Target, a Spo0A C-terminal domain-containing protein from Lachnospiraceae: MDRKRAKEIIKAIAKREGKDEKVIREEMKEAINTGYMNAGKQEIWVDLFGANHIPDPEEFIMRISSRVKGEYEVRRMIF

Starting design, a 78-residue minibinder: NEEEEEEEEEMVEEAVEALKKKLKENGVPEAISPKLIRLVAYSVLAIIIIYEEEGASREEIKEAIEEAQQILFQLLIN

In silico complex, binder last:
Amino acid sequence: MDRKRAKEIIKAIAKREGKDEKVIREEMKEAINTGYMNAGKQEIWVDLFGANHIPDPEEFIMRISSRVKGEYEVRRMIF
Amino acid sequence: NEEEEEEEEEMVEEAVEALKKKLKENGVPEAISPKLIRLVAYSVLAIIIIYEEEGASREEIKEAIEEAQQILFQLLIN
């Protein structure tokens, strides 16, 4: 998934929530920052987003969705 | 449509309730929980939208949500 599609997904979230896209983005930024401050040095953060990096909302969705698809495909390949 | 949106909301709500339970079990402060809960809700909804656009079955979507919850828990709680 690329950044352009991630932006479209955020717009879709805003529509379903009945909120302004800017509100959705700010809420996500705030929570992402909190998670980073709590656990940003842990292996999973570094693996997904790189060391010492706080992802923006698009990047967060991109990396989560890619990881979900990667884990799903591995399960289907395991015999 | 309205039925599809109700099912999405139920799936999101189930994922949120599972996260709330894990937050409580791990002693996460109440002041932080609403922010994390909201991010989980948006992230789960994103997964649902992505998989729906790709034509995934209901079962595939539920499995994707479970995987997303595990990743989100590792990222946000601990």

The site was mostly helical. Binder helix 2 lay across target Ile9, Ile13, Met28 and Ala31, with the charged Arg5, Arg16 and Glu27 alongside. Helix 3 covered target Trp45, Phe60, Val68 and Tyr72, while helix 1 reached in to target Arg16. All structures and binding effects here came from computation, and none from experiment. Each variant was made from the best design so far, which I'll call the template.

With E53D, the binder likely ranked alongside the template. The shorter aspartate kept the salt bridge to target Arg5, although binder Glu54 lost its own bridge to that arginine and binder Ile50 lost a backbone hydrogen bond to it. Those links apparently counted for little, and the starting design remained the template.

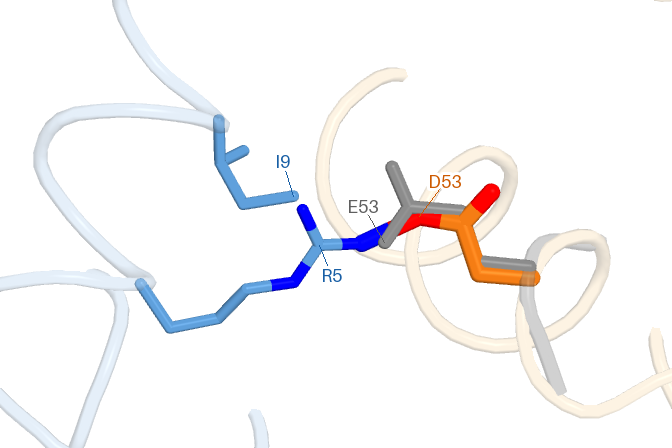
E53D beside target Arg5 and Ile9, with the old side chain in gray, the new one in orange and target residues in blue. Dashes in these pictures mark polar contacts in a single prediction; the text counts only contacts that most of the models share.

The model suggested that L36S, L39A and I49V together greatly hindered recognition of the target, so they were dropped. Binder Leu39 had nestled against target Met28, Ala31, Ile32 and Phe60, whereas alanine only grazed Ala31. Val49 kept target Ile9 but lost Ala12 and Arg16, and position 36 made little contact either way. I suspect that uncovering the hydrophobic patch beneath Leu39 cost the most, though that mutation was not tested alone.

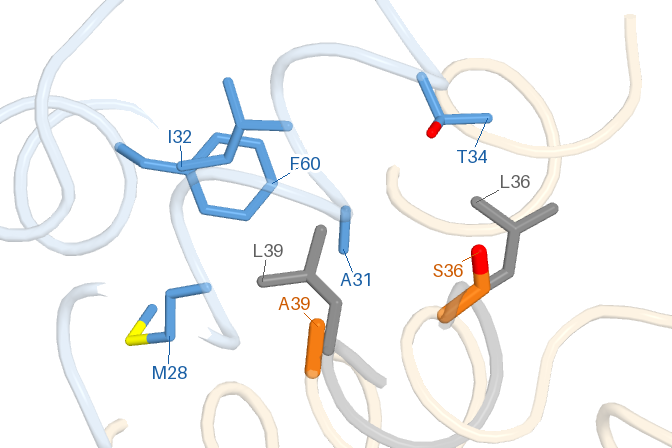
L39A and L36S with target Met28, Ala31, Ile32, Thr34 and Phe60.

E8L, L45I and E63D produced predicted binding equivalent to the template's. Leu8 gave up the salt bridge to target Arg16, Ile45 kept target Ile13 but let go of Arg16, and Asp63 no longer reached target Tyr72. Either these contacts were minor, or new packing between binder Ile32 and target Thr34 made up for them. As with any tie, nothing was carried forward.

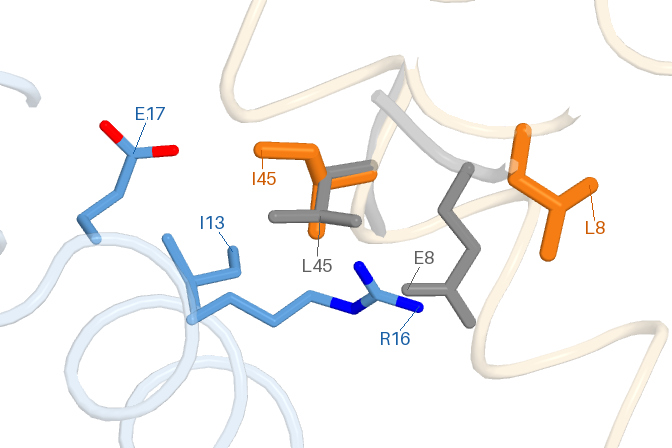
L45I and E8L near target Ile13, Arg16 and Glu17.

Introducing E8S, R38V and L75A gave no real shift in computed binding. Ser8 hydrogen-bonded to target Arg16 in place of a salt bridge, and Val38 traded a bridge to target Glu27 for contact with Ala31. Ala75 lost the leucine's close fit against target Ile44, Trp45, Leu48, Phe49 and Phe60. Binder Ile32 and Lys35 picked up contacts around target Thr34, but that did not fully explain why losing so much packing was tolerated.

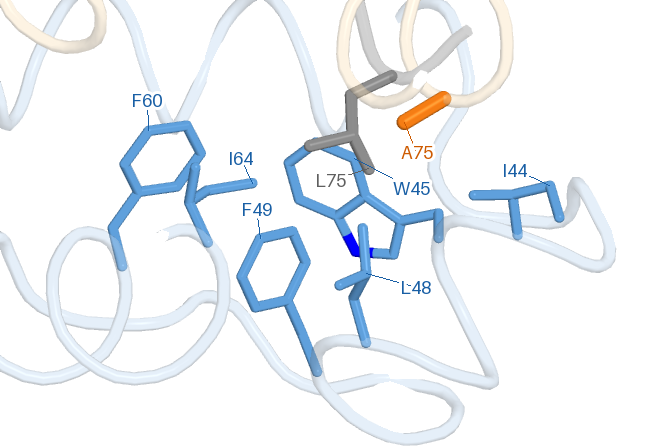
L75A among target Ile44, Trp45, Leu48, Phe49 and Phe60.

Against the template, the E53A variant tied on predicted affinity. Alanine removed this position's salt bridge to target Arg5, and the polar links from binder Ile50 and Glu54 to that arginine went too. Exposed ion pairs often earn little because water solvates both partners well, which may have been the case here.

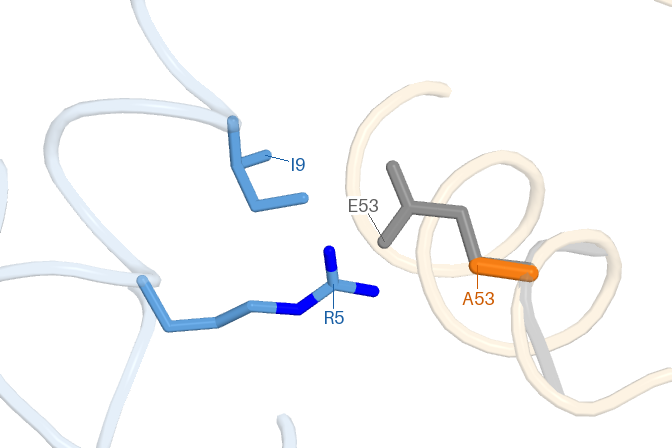
E53A next to target Arg5 and Ile9.

After N78T, the binder was expected to hold the target about as tightly as the template did. Its terminal residue went from brushing target Gln42 to making a backbone hydrogen bond with it, while binder Glu63 slipped off target Tyr72. A bond at a presumably mobile chain end may have been worth little.

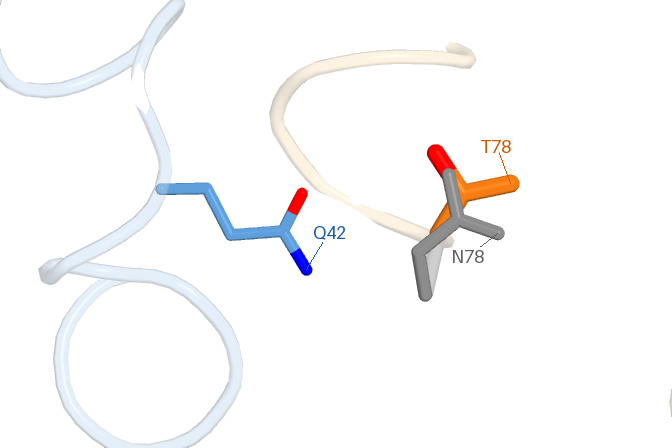
N78T with target Gln42.

With I49V, E53D and A68I, the binder was predicted to rank level with the template. Val49 retained target Arg16 but lost Ile9 and Ala12, and Asp53 still paired with target Arg5. The larger Ile68 reached target Ile64 and Val68, so gains and losses may have cancelled. Since valine at 49 was tolerated here, it looked a less likely cause of the earlier large drop.

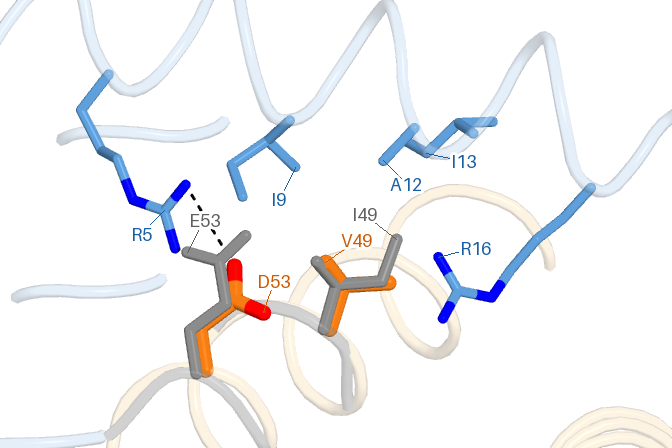
I49V and E53D facing target Arg5, Ile9, Ala12 and Arg16.

The model suggested that I32W, L45R and E52D left recognition of the target essentially unchanged. Binder Trp32 settled against target Thr34 and Asn38, which isoleucine had only skimmed. Arg45 preserved the packing with target Ile13 and Arg16, as its long aliphatic stem allows, and added a salt bridge to target Glu17. On the debit side, the shorter Asp52 lost its bridge to target Arg16.

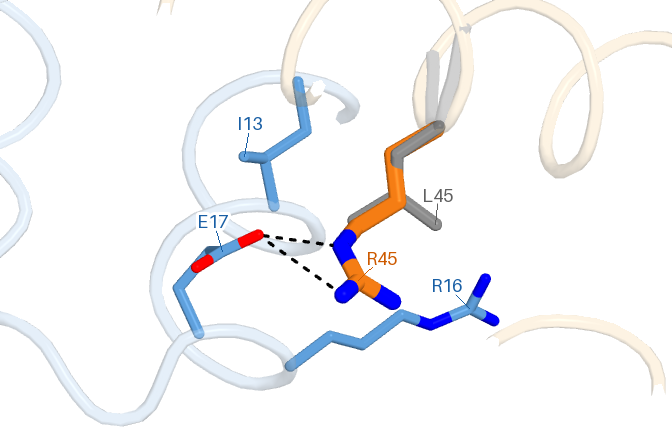
L45R beside target Ile13, Arg16 and Glu17.

K35G, L36I and E52K, compared with the template, produced equivalent binding in the model. Gly35 lost the lysine's packing against target Glu30 and Ala31, while Ile36 made firmer contact with target Ala31 and Thr34. Reversing the charge at 52 broke the salt bridge to target Arg16, another hint that this pair was dispensable.

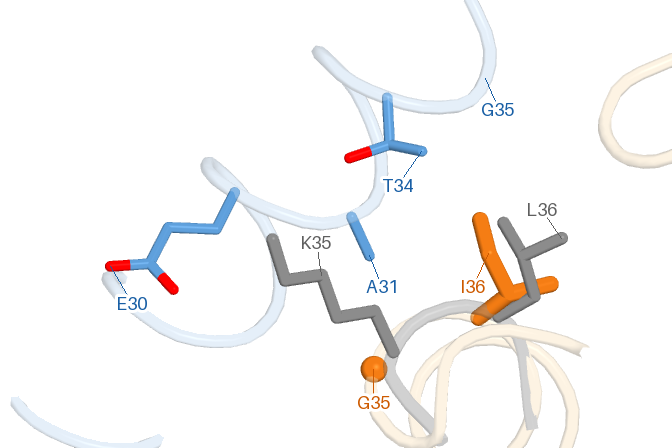
L36I and K35G near target Glu30, Ala31, Thr34 and Gly35.

Introducing A46K brought a large decline in predicted binding, and it was discarded. Binder Ala46 had sat against target Ile61, but lysine found no stable partner and the whole binder shifted. Binder Tyr42 lost its hydrogen bonds to target Lys19 and Glu27, and a new bridge from binder Arg38 to target Glu17 did not compensate. The likely reason was that a long, charged side chain could not fit a tight hydrophobic spot.

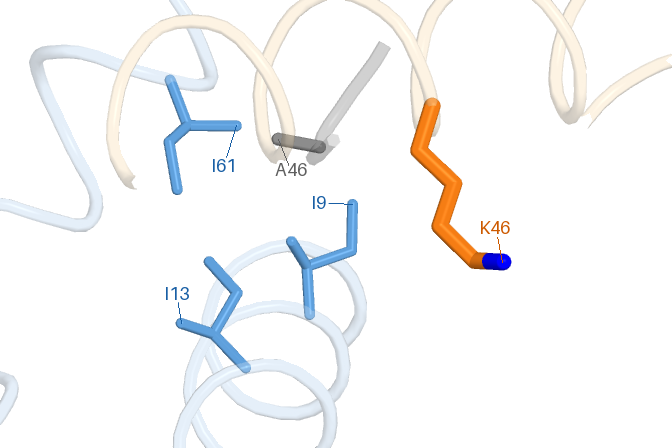
A46K with target Ile9, Ile13 and Ile61.

Against the template, the variant carrying L45H, E53K and A68L tied on computed affinity. His45 exchanged packing with target Ile13 and Arg16 for a hydrogen bond to Glu17, and Leu68 leaned on target Val68. Lys53 put a positive charge beside target Arg5 with no evident net penalty, in keeping with the tolerance of aspartate and alanine there.

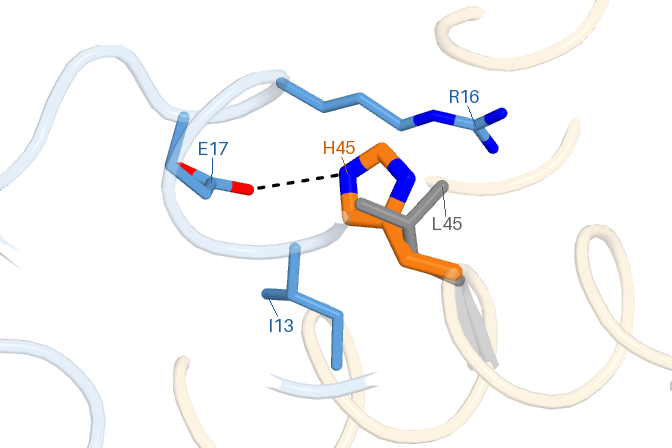
L45H alongside target Ile13, Arg16 and Glu17.

After Y42H, A46Q and Q70G, the binder was predicted to hold on more loosely than the template, which stayed in place. Tyr42 had spanned target Ile13, Glu17, Ile24, Glu27 and Met28, with hydrogen bonds to Lys19 and Glu27. The smaller histidine packed only against target Ile13 and Ile24 and hydrogen-bonded to Glu17. Gln46 still touched target Ile61, and Gly70 lost only a glancing contact with target Arg75. Reduced coverage at 42 and crowding at 46 were both plausible causes, but they could not be separated.

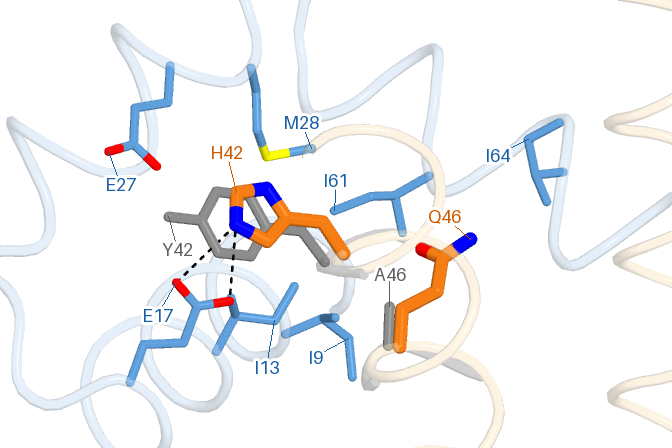
Y42H and A46Q among target Ile13, Glu17, Glu27, Met28 and Ile61.

With L36W, R38K and A64L, the binder likely ranked above the template, and this variant took its place. Leu36 and Ala64 had hardly reached the target. Now Trp36 lay against target Gly35 and Trp45, and Leu64 against target Val68 and Tyr72. Lys38 kept the salt bridge to target Glu27, and binder Tyr51 gained a hydrogen bond to the backbone of target Ser65. A glycine in a helix leaves room for a broad ring, so filling unused space with nonpolar bulk was a reasonable explanation, though no single mutation could claim the gain.

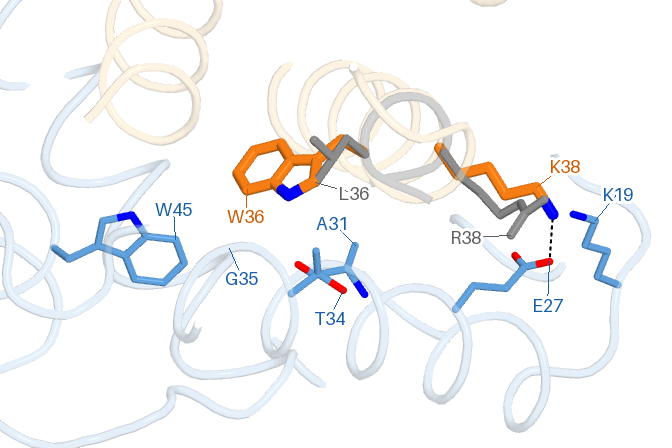
R38K and L36W with target Lys19, Glu27, Ala31, Gly35 and Trp45.

The model suggested that E8R, Y42F and L75M made no real difference to recognition relative to the new template, so they were not kept. Phe42 lost the hydrogen bonds to target Lys19 and Glu27 but preserved most of the packing, hinting that the ring mattered more than the hydroxyl. Met75 held the leucine's contacts and added target Phe49 and Ile64. Arg8 put like charges together at target Arg16, although binder Glu5 took over the salt bridge.

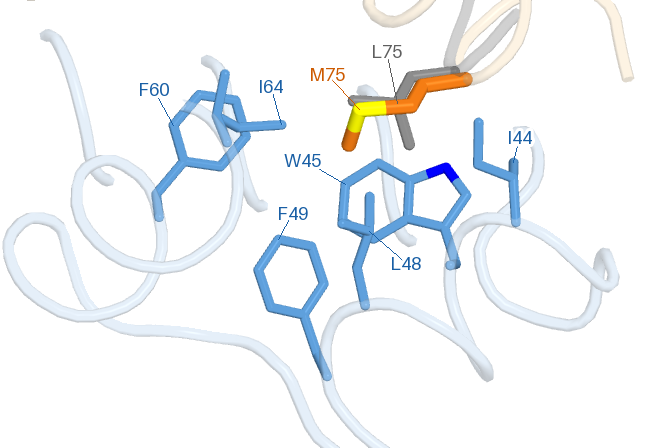
L75M among target Ile44, Trp45, Leu48, Phe49, Phe60 and Ile64.

P34E produced tighter predicted binding than the template and was carried forward. Neither proline nor glutamate made lasting contact with the target. Elsewhere, binder Ile32 gained packing with target Thr34, binder Trp36 with target Ala31, and binder Leu76 with target Asn38, while binder Lys38 no longer sat close to the like-charged target Lys19. Proline restricts the backbone and lacks an amide hydrogen, so replacing it may have let helix 2 seat itself better.

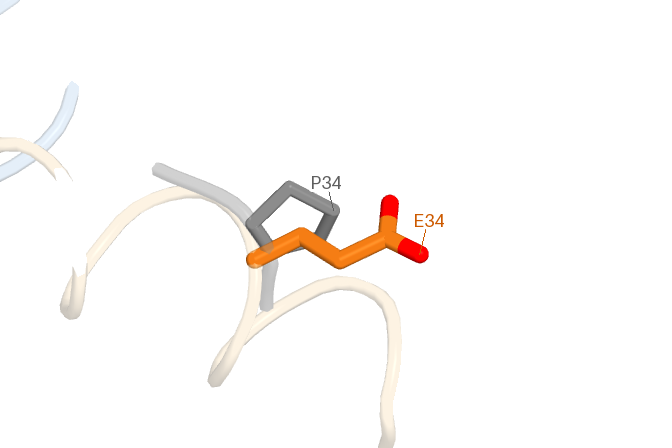
P34E on the binder, with no target residue close enough to be drawn.

Introducing A15G led to a decline in modelled binding, and the mutation was dropped. This helix 1 position had no steady target contact before or after. Binder Glu66 lost a salt bridge to target Arg75, but the contacts offered no direct explanation. Glycine favors helices much less than alanine does, so it may have loosened the fold supporting the binding face.

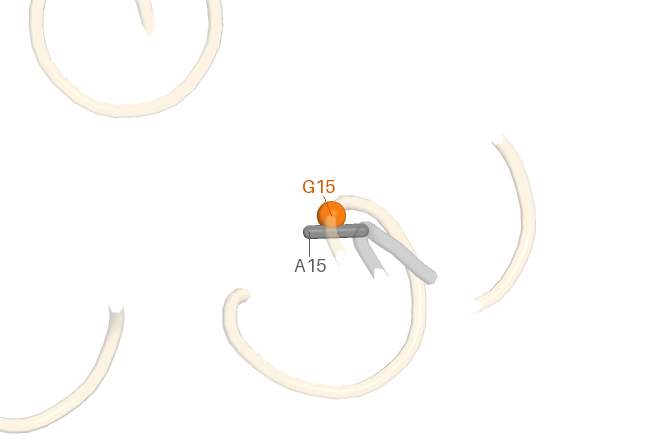
A15G on the binder, with no target residue near enough to appear.

The best design therefore carried P34E, L36W, R38K and A64L. It ranked far above the start in predicted binding, and its interface was modelled with confidence.

Final sequence: NEEEEEEEEEMVEEAVEALKKKLKENGVPEAISEKWIKLVAYSVLAIIIIYEEEGASREEIKELIEEAQQILFQLLIN

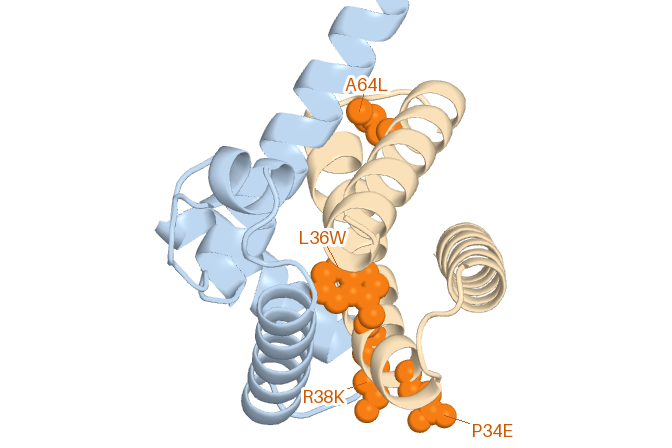
The final complex, with the target in pale blue, the binder in pale orange and side chains that differ from the start as orange spheres.

Taken together, the predictions favored hydrophobic side chains sized to the space available. On binder helix 2, that meant a leucine at 39 for the patch around target Met28 and Phe60, tyrosine or phenylalanine at 42 against target Ile13 and Ile24, and a small residue at 46. They also favored tryptophan at 36 near target Gly35 and Trp45 and leucine at 64 against target Val68 and Tyr72, which arrived as a set with lysine at 38. Binder Ile47, Ile50, Ile71 and Leu72 extended this face but were never varied. Binder Leu75 made broad contact, yet alanine and methionine were both tolerated there alongside other mutations.

Binder positions 8, 52 and 53 were permissive, and their salt bridges to target Arg16 or Arg5 appeared to add little predicted affinity. Helix-friendly residues away from the interface did matter, with glutamate preferred over proline at 34 and alanine over glycine at 15. The clearest thing to avoid was a long, charged side chain at 46. Shrinking Leu39 or replacing Tyr42 with histidine also looked risky, though that evidence came only from combined mutations.